Biochemist: How does a helical minibinder grip a surface that mixes greasy side chains, exposed backbone and charges of both signs? That is the problem posed by this FeoA domain protein from Planctomycetaceae.

The target is: MICPAPTVPLDMLRSGEAGQVTEILGDVGSVNRIEEMGLRRGTIIRVLQSGSPLILAHGNHRLCFRPEPSTTVLVDLIPGEPAPMRDSSPSTFA

The starting binder, our first parent, is: NMPSERALMVAAFQMAALGEIIKKGLLPKEEKEAKRLENIFEEYIKGSKKARKEARKSRKKLRKMKISRKQAKRVLKKARREVEVLNYIVSQ

The predicted pose of the binder on its target:
Amino acid sequence: MICPAPTVPLDMLRSGEAGQVTEILGDVGSVNRIEEMGLRRGTIIRVLQSGSPLILAHGNHRLCFRPEPSTTVLVDLIPGEPAPMRDSSPSTFA
Amino acid sequence: NMPSERALMVAAFQMAALGEIIKKGLLPKEEKEAKRLENIFEEYIKGSKKARKEARKSRKKLRKMKISRKQAKRVLKKARREVEVLNYIVSQ
Repeated sequence: MICPAPTVPLDMLRSGEAGQVTEILGDVGSVNRIEEMGLRRGTIIRVLQSGSPLILAHGNHRLCFRPEPSTTVLVDLIPGEPAPMRDSSPSTFA
Repeated sequence: NMPSERALMVAAFQMAALGEIIKKGLLPKEEKEAKRLENIFEEYIKGSKKARKEARKSRKKLRKMKISRKQAKRVLKKARREVEVLNYIVSQ
């Protein structure tokens, strides 16, 4: 069986992990603001700094995203993606 | 094998999302399946106080959100796959 990538809230990702945005839940105004920042369905991001605020990489750009209580961004984890920066901590999960 | 703490936290979120989808009546034709998946997630997290707390927190947060029927269908699809992952882990 192929193990599908888990879908998680964005704030659950660790530094260095990448994901593809699948859903943005919340009121229309908050969702629009998040999408205008560049976080739309299909967008691939990598977490540079977890926490609040989140610092995300999107291509060659950095986004500062402060989670709001009224919204949740869902992403699919992207396993084993080669990164421009060296990852010194190889995965030992499963 | 046992699912990792992270896998249980993901399951907690999925249970909360399905519970809110059911409560909001978003997928009436799929309600029976959504409830079945919710119960499966509940079984996986019942032994973890941290995961149960996360589920309650997530449910409270999601209650305030507007969720479209299209979003609910996508959440259900992902929940099916997540149950397959958990069942696979446990069967190892």

Structural biologist: The structures and binding effects here are all predictions, so experiments might show something different.

Biochemist: Binder Q14, in helix 1, grazes target T7. What would you anticipate from the mutation Q14N?

Structural biologist: Essentially no predicted change, so the parent stays. The shorter amide finds no steady partner, although binder M9 now rests against target M12.

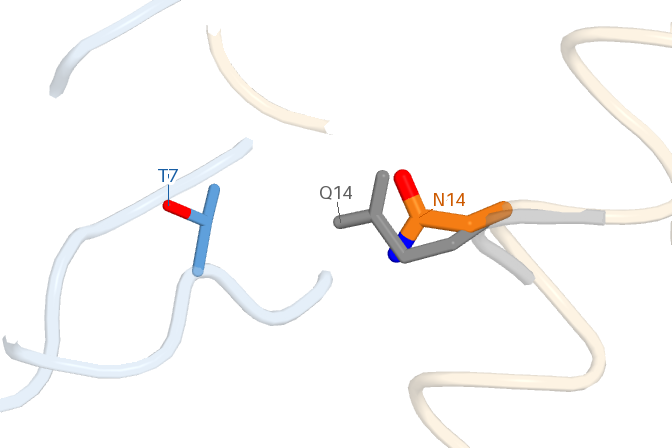
Q14N beside target T7, with the old side chain gray, the new one orange and target residues blue. Throughout, dashed lines are the polar contacts of just the one model drawn; only those that persist from model to model count as bonds in the text.

Biochemist: In the parent, M9 only brushes target M12. Is M9H a gain, a loss or neutral?

Structural biologist: A predicted loss. Histidine packs against that methionine and contacts appear elsewhere, so the contacts don't explain it.

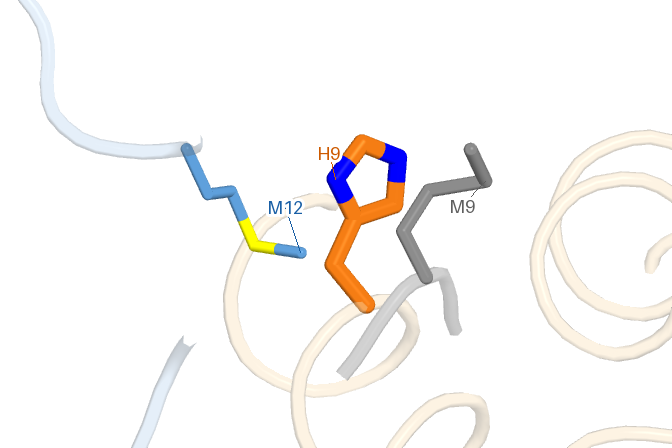
M9H beside target M12.

Biochemist: Binder Q71, in helix 4, lies against target E23 and L25 and hydrogen-bonds to the I24 backbone. Is Q71R an improvement?

Structural biologist: No, a large predicted step backward, with no reliable placement on the target. Arginine probably cannot reproduce the amide's fit against the backbone.

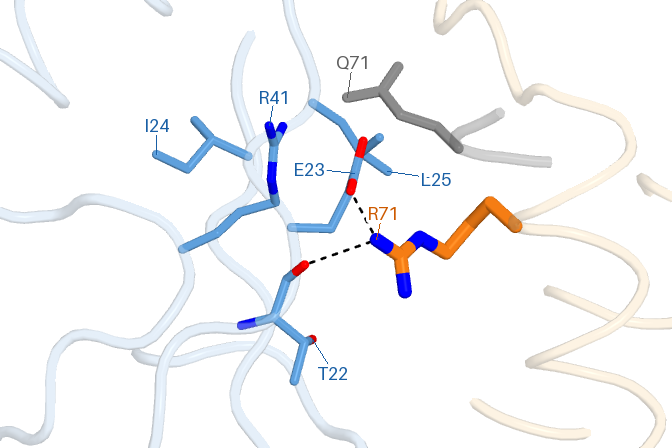
Q71R with target E23, I24, L25 and R41.

Biochemist: Further along that helix, E82 skims target P6. What would E82M do?

Structural biologist: It improves predicted binding and becomes the parent. Methionine meets target F93, plausibly giving that ring a nonpolar seat. Binder R6 adds contacts with target F93, R14 and the M12 backbone.

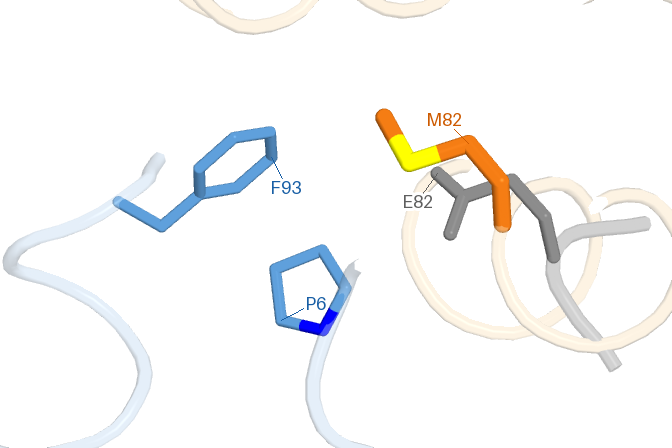
E82M with target P6 and F93.

Biochemist: Back at binder Q14, beside target T7, how would you label Q14K?

Structural biologist: A large predicted loss. Lysine packs against T7, but binder R6 loses its new contacts. A positive charge may be poorly accommodated here.

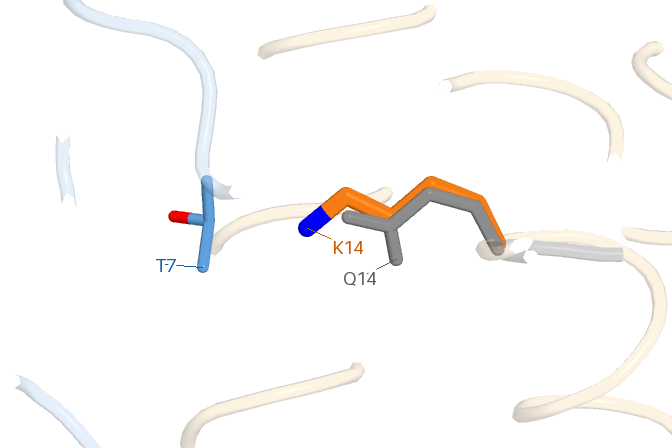
Q14K beside target T7.

Biochemist: Binder loop residue K66 just reaches target G26. Does K66A beat the parent?

Structural biologist: No, it's modelled as worse. Alanine only grazes target L25, G26 and D27, and binder helix 1 loses target F93, suggesting an indirect effect.

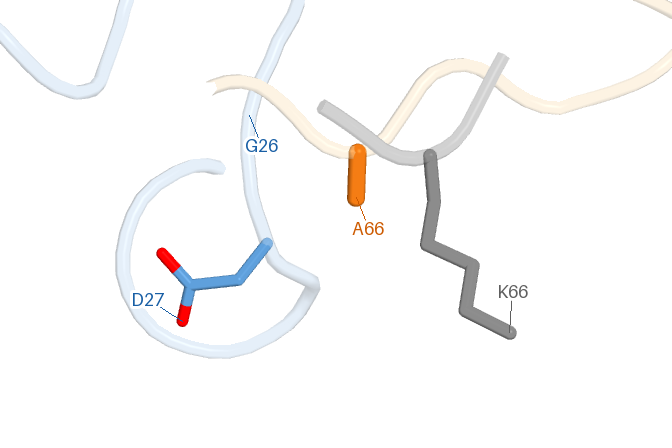
K66A with target G26 and D27.

Biochemist: What do you expect from Q71H, replacing the glutamine bonded to target I24?

Structural biologist: A steep computed decline. Histidine still touches target E23 but loses L25 and the backbone bond, while binder R74 loses its salt bridge to E23. Like arginine, it probably has the wrong geometry.

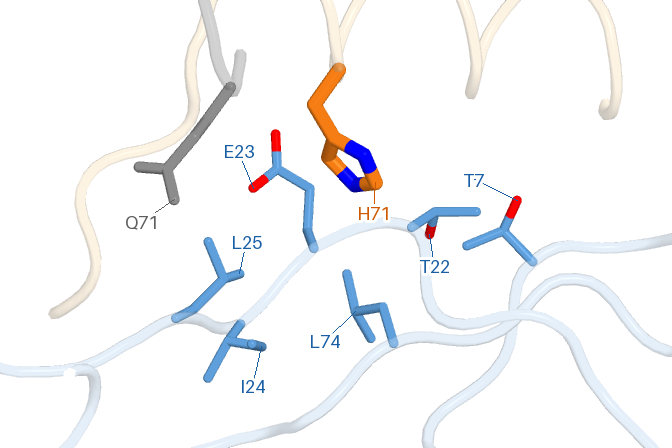
Q71H with target E23, I24 and L25.

Biochemist: Binder V85, in helix 4, nestles against target P4 and F93. Gain, loss or neutral for V85I?

Structural biologist: A predicted loss. Isoleucine keeps only P4, and binder R6 and V10 also lose F93. The extra carbon may crowd that ring out.

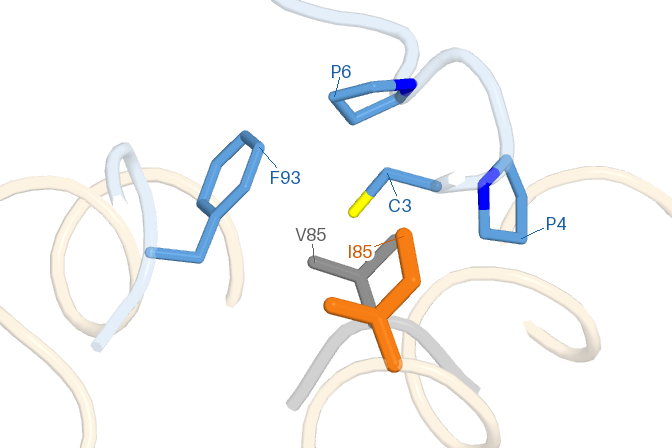
V85I with target P4 and F93.

Biochemist: Binder R6, in helix 1, salt-bridges target E17, bonds to the M12 backbone and touches R14 and F93. Is R6E an improvement?

Structural biologist: No, it's predicted to be far worse. Glutamate holds no steady contact. Pairing with target E17 and donating a hydrogen bond apparently outweigh any repulsion from target R14.

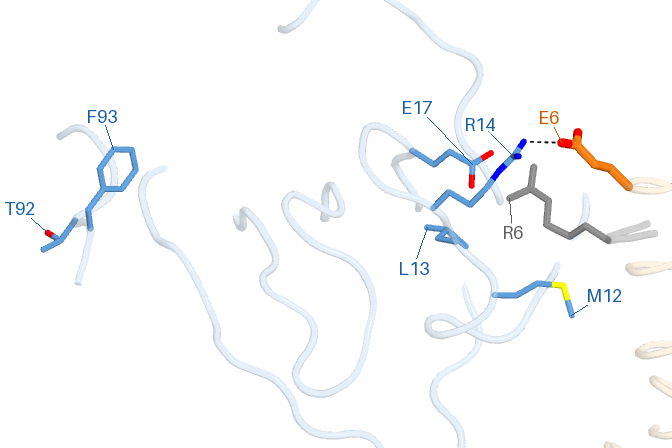
R6E with target M12, R14, E17 and F93.

Biochemist: Binder V75, in helix 4, lightly touches target L74. What follows from V75N?

Structural biologist: A sharp drop in predicted binding. Asparagine finds no lasting partner, the binder shifts, and helix 1 loses packing against target M12 and F93. A nonpolar residue here may help seat the binder.

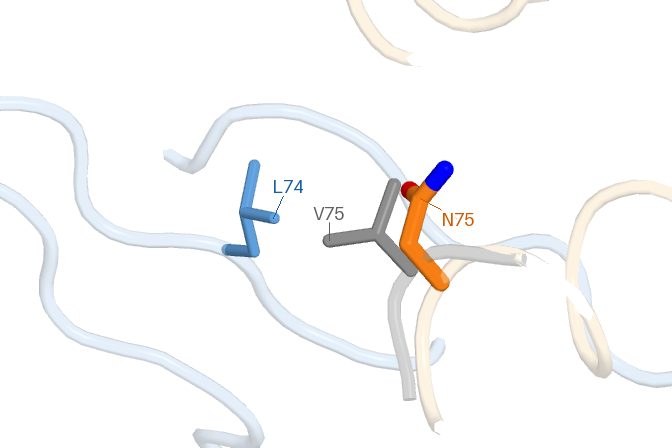
V75N beside target L74.

Biochemist: Binder V10 sits against target V8 and F93. Which label fits V10Q?

Structural biologist: Loss, in the prediction. Glutamine touches target P6 and V8, but it and binder R6 and A7 lose F93. A longer, polar side chain probably suits this greasy patch poorly.

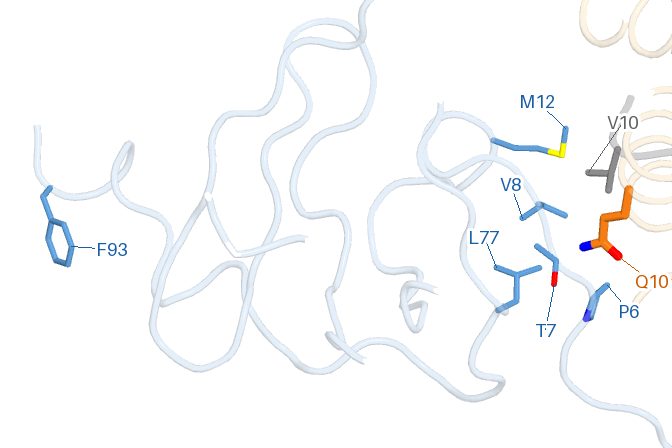
V10Q with target P6, V8 and F93.

Biochemist: Binder K23, in helix 1, has no stable target contact. Is K23E better than the parent?

Structural biologist: Yes, a predicted improvement, and it carries forward. Glutamate makes no stable contact either, so contacts don't explain it. Altered overall charge is one possibility.

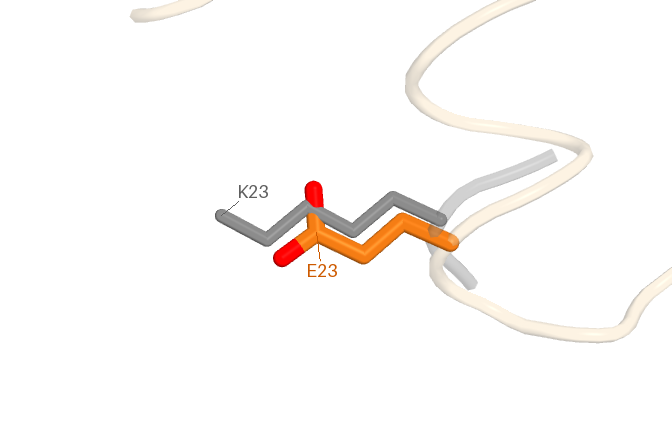
K23E, with no target residue close enough to draw.

Biochemist: Binder R6 now also bonds to the target T92 backbone. What would you anticipate from R6F?

Structural biologist: A large predicted decline. Phenylalanine leans on target M12 and L77, but the salt bridge and backbone bonds disappear. As with glutamate, losing arginine's polar network seems costly.

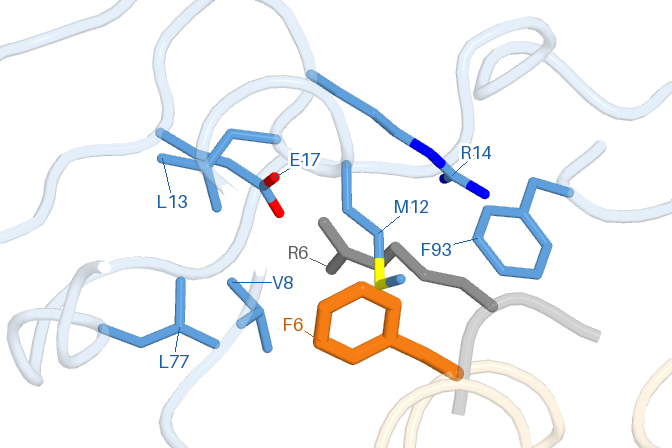
R6F with target M12, E17, L77 and F93.

Biochemist: Binder R81, in helix 4, rests on target P4 and pairs with D76. Gain, loss or neutral for R81M?

Structural biologist: A heavy computed loss. Methionine retains P4 but cannot form the salt bridge, which probably matters. Binder R6 also loses contacts.

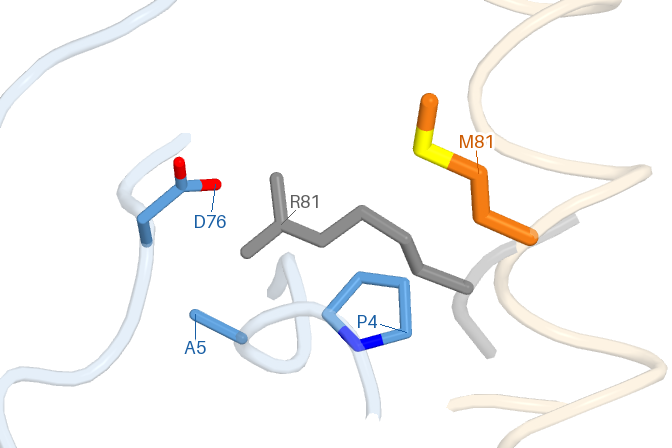
R81M with target P4, A5 and D76.

Biochemist: Binder Q14 still only grazes target T7. Is Q14Y an improvement?

Structural biologist: Yes, a large predicted one, making this variant the parent. Tyrosine hydrogen-bonds to the T7 backbone. Binder K61 and K66 gain bonds to the backbones of target E68 and D27, though binder K78 loses its salt bridge to target D76. The rigid ring may position a hydrogen-bonding group as glutamine, asparagine and lysine cannot.

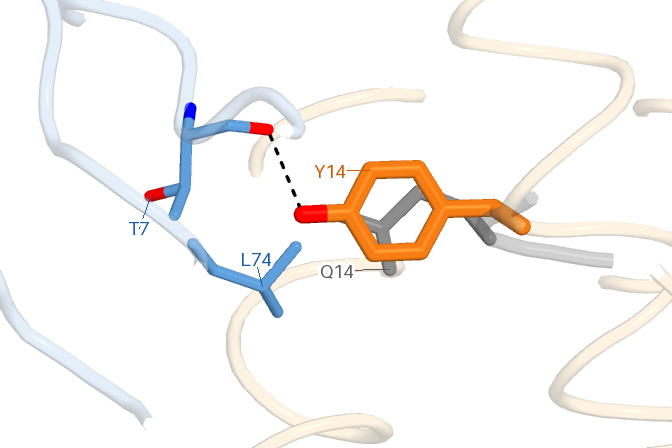
Q14Y with target T7 and L74.

Biochemist: Binder K66 now lies against target D27, their backbones hydrogen-bonded. What would K66E do?

Structural biologist: Essentially nothing to predicted binding, so lysine stays. Both contacts survive. Given alanine's result in an earlier parent, length may matter more than charge.

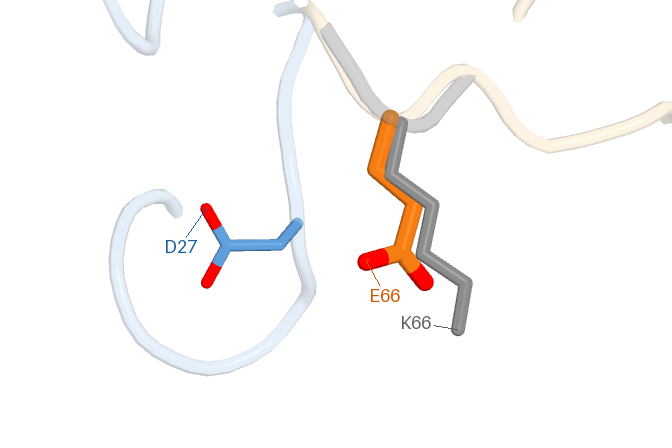
K66E beside target D27.

Biochemist: Binder E84, in helix 4, brushes target P4. How would you label E84G?

Structural biologist: Neutral, as modelled, and not kept. Glycine has no steady contact, suggesting that light touch contributes little.

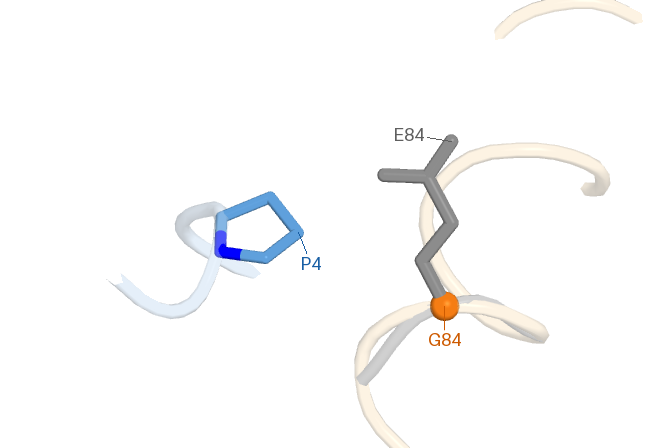
E84G beside target P4.

Biochemist: Does E84D, shortening that same glutamate, improve on the parent?

Structural biologist: No, it's predicted to be on par, and the parent stays. Aspartate also skims target P4, consistent with a tolerant edge position.

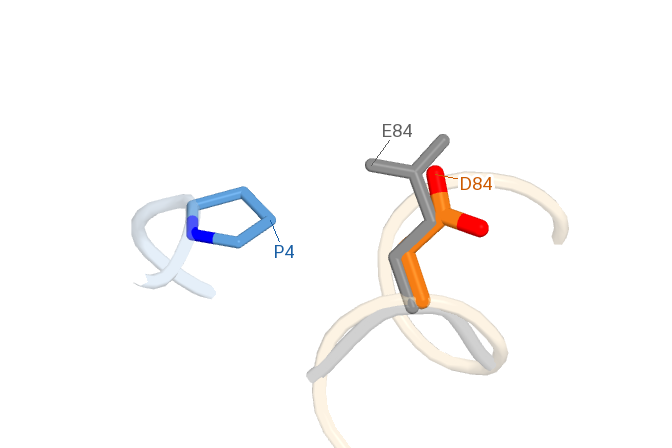
E84D beside target P4.

Biochemist: Which design comes out best overall?

Structural biologist: Q14Y/K23E/E82M, predicted to bind far better than the start, with a confidently modelled interface.

Its sequence is: NMPSERALMVAAFYMAALGEIIEKGLLPKEEKEAKRLENIFEEYIKGSKKARKEARKSRKKLRKMKISRKQAKRVLKKARRMVEVLNYIVSQ

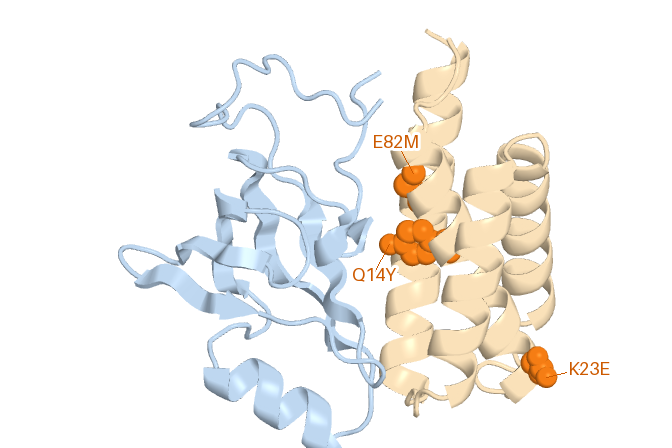
The final complex, with the target pale blue, the binder pale orange and the Q14Y/K23E/E82M side chains as orange spheres.

Biochemist: So what does this target want from a binder?

Structural biologist: The predictions favor side chains that hydrogen-bond to its backbone: binder Y14 to target T7, and binder Q71 to target I24 and G26. They favor arginines at binder positions 6 and 81, paired with target E17 and D76. Nonpolar packing completes the grip, with binder V10, M82 and V85 around target F93, and binder V75 against target L25. Binder F13 and M65 also pack into the interface, though no variant tests them.

Away from the interface, glutamate is favored over lysine at binder position 23, while positions 66 and 84 tolerate some change. The predictions argue against replacing the binder's R6, R81 or Q71, making V10 or V75 polar, enlarging V85, or introducing H9, K14 or A66.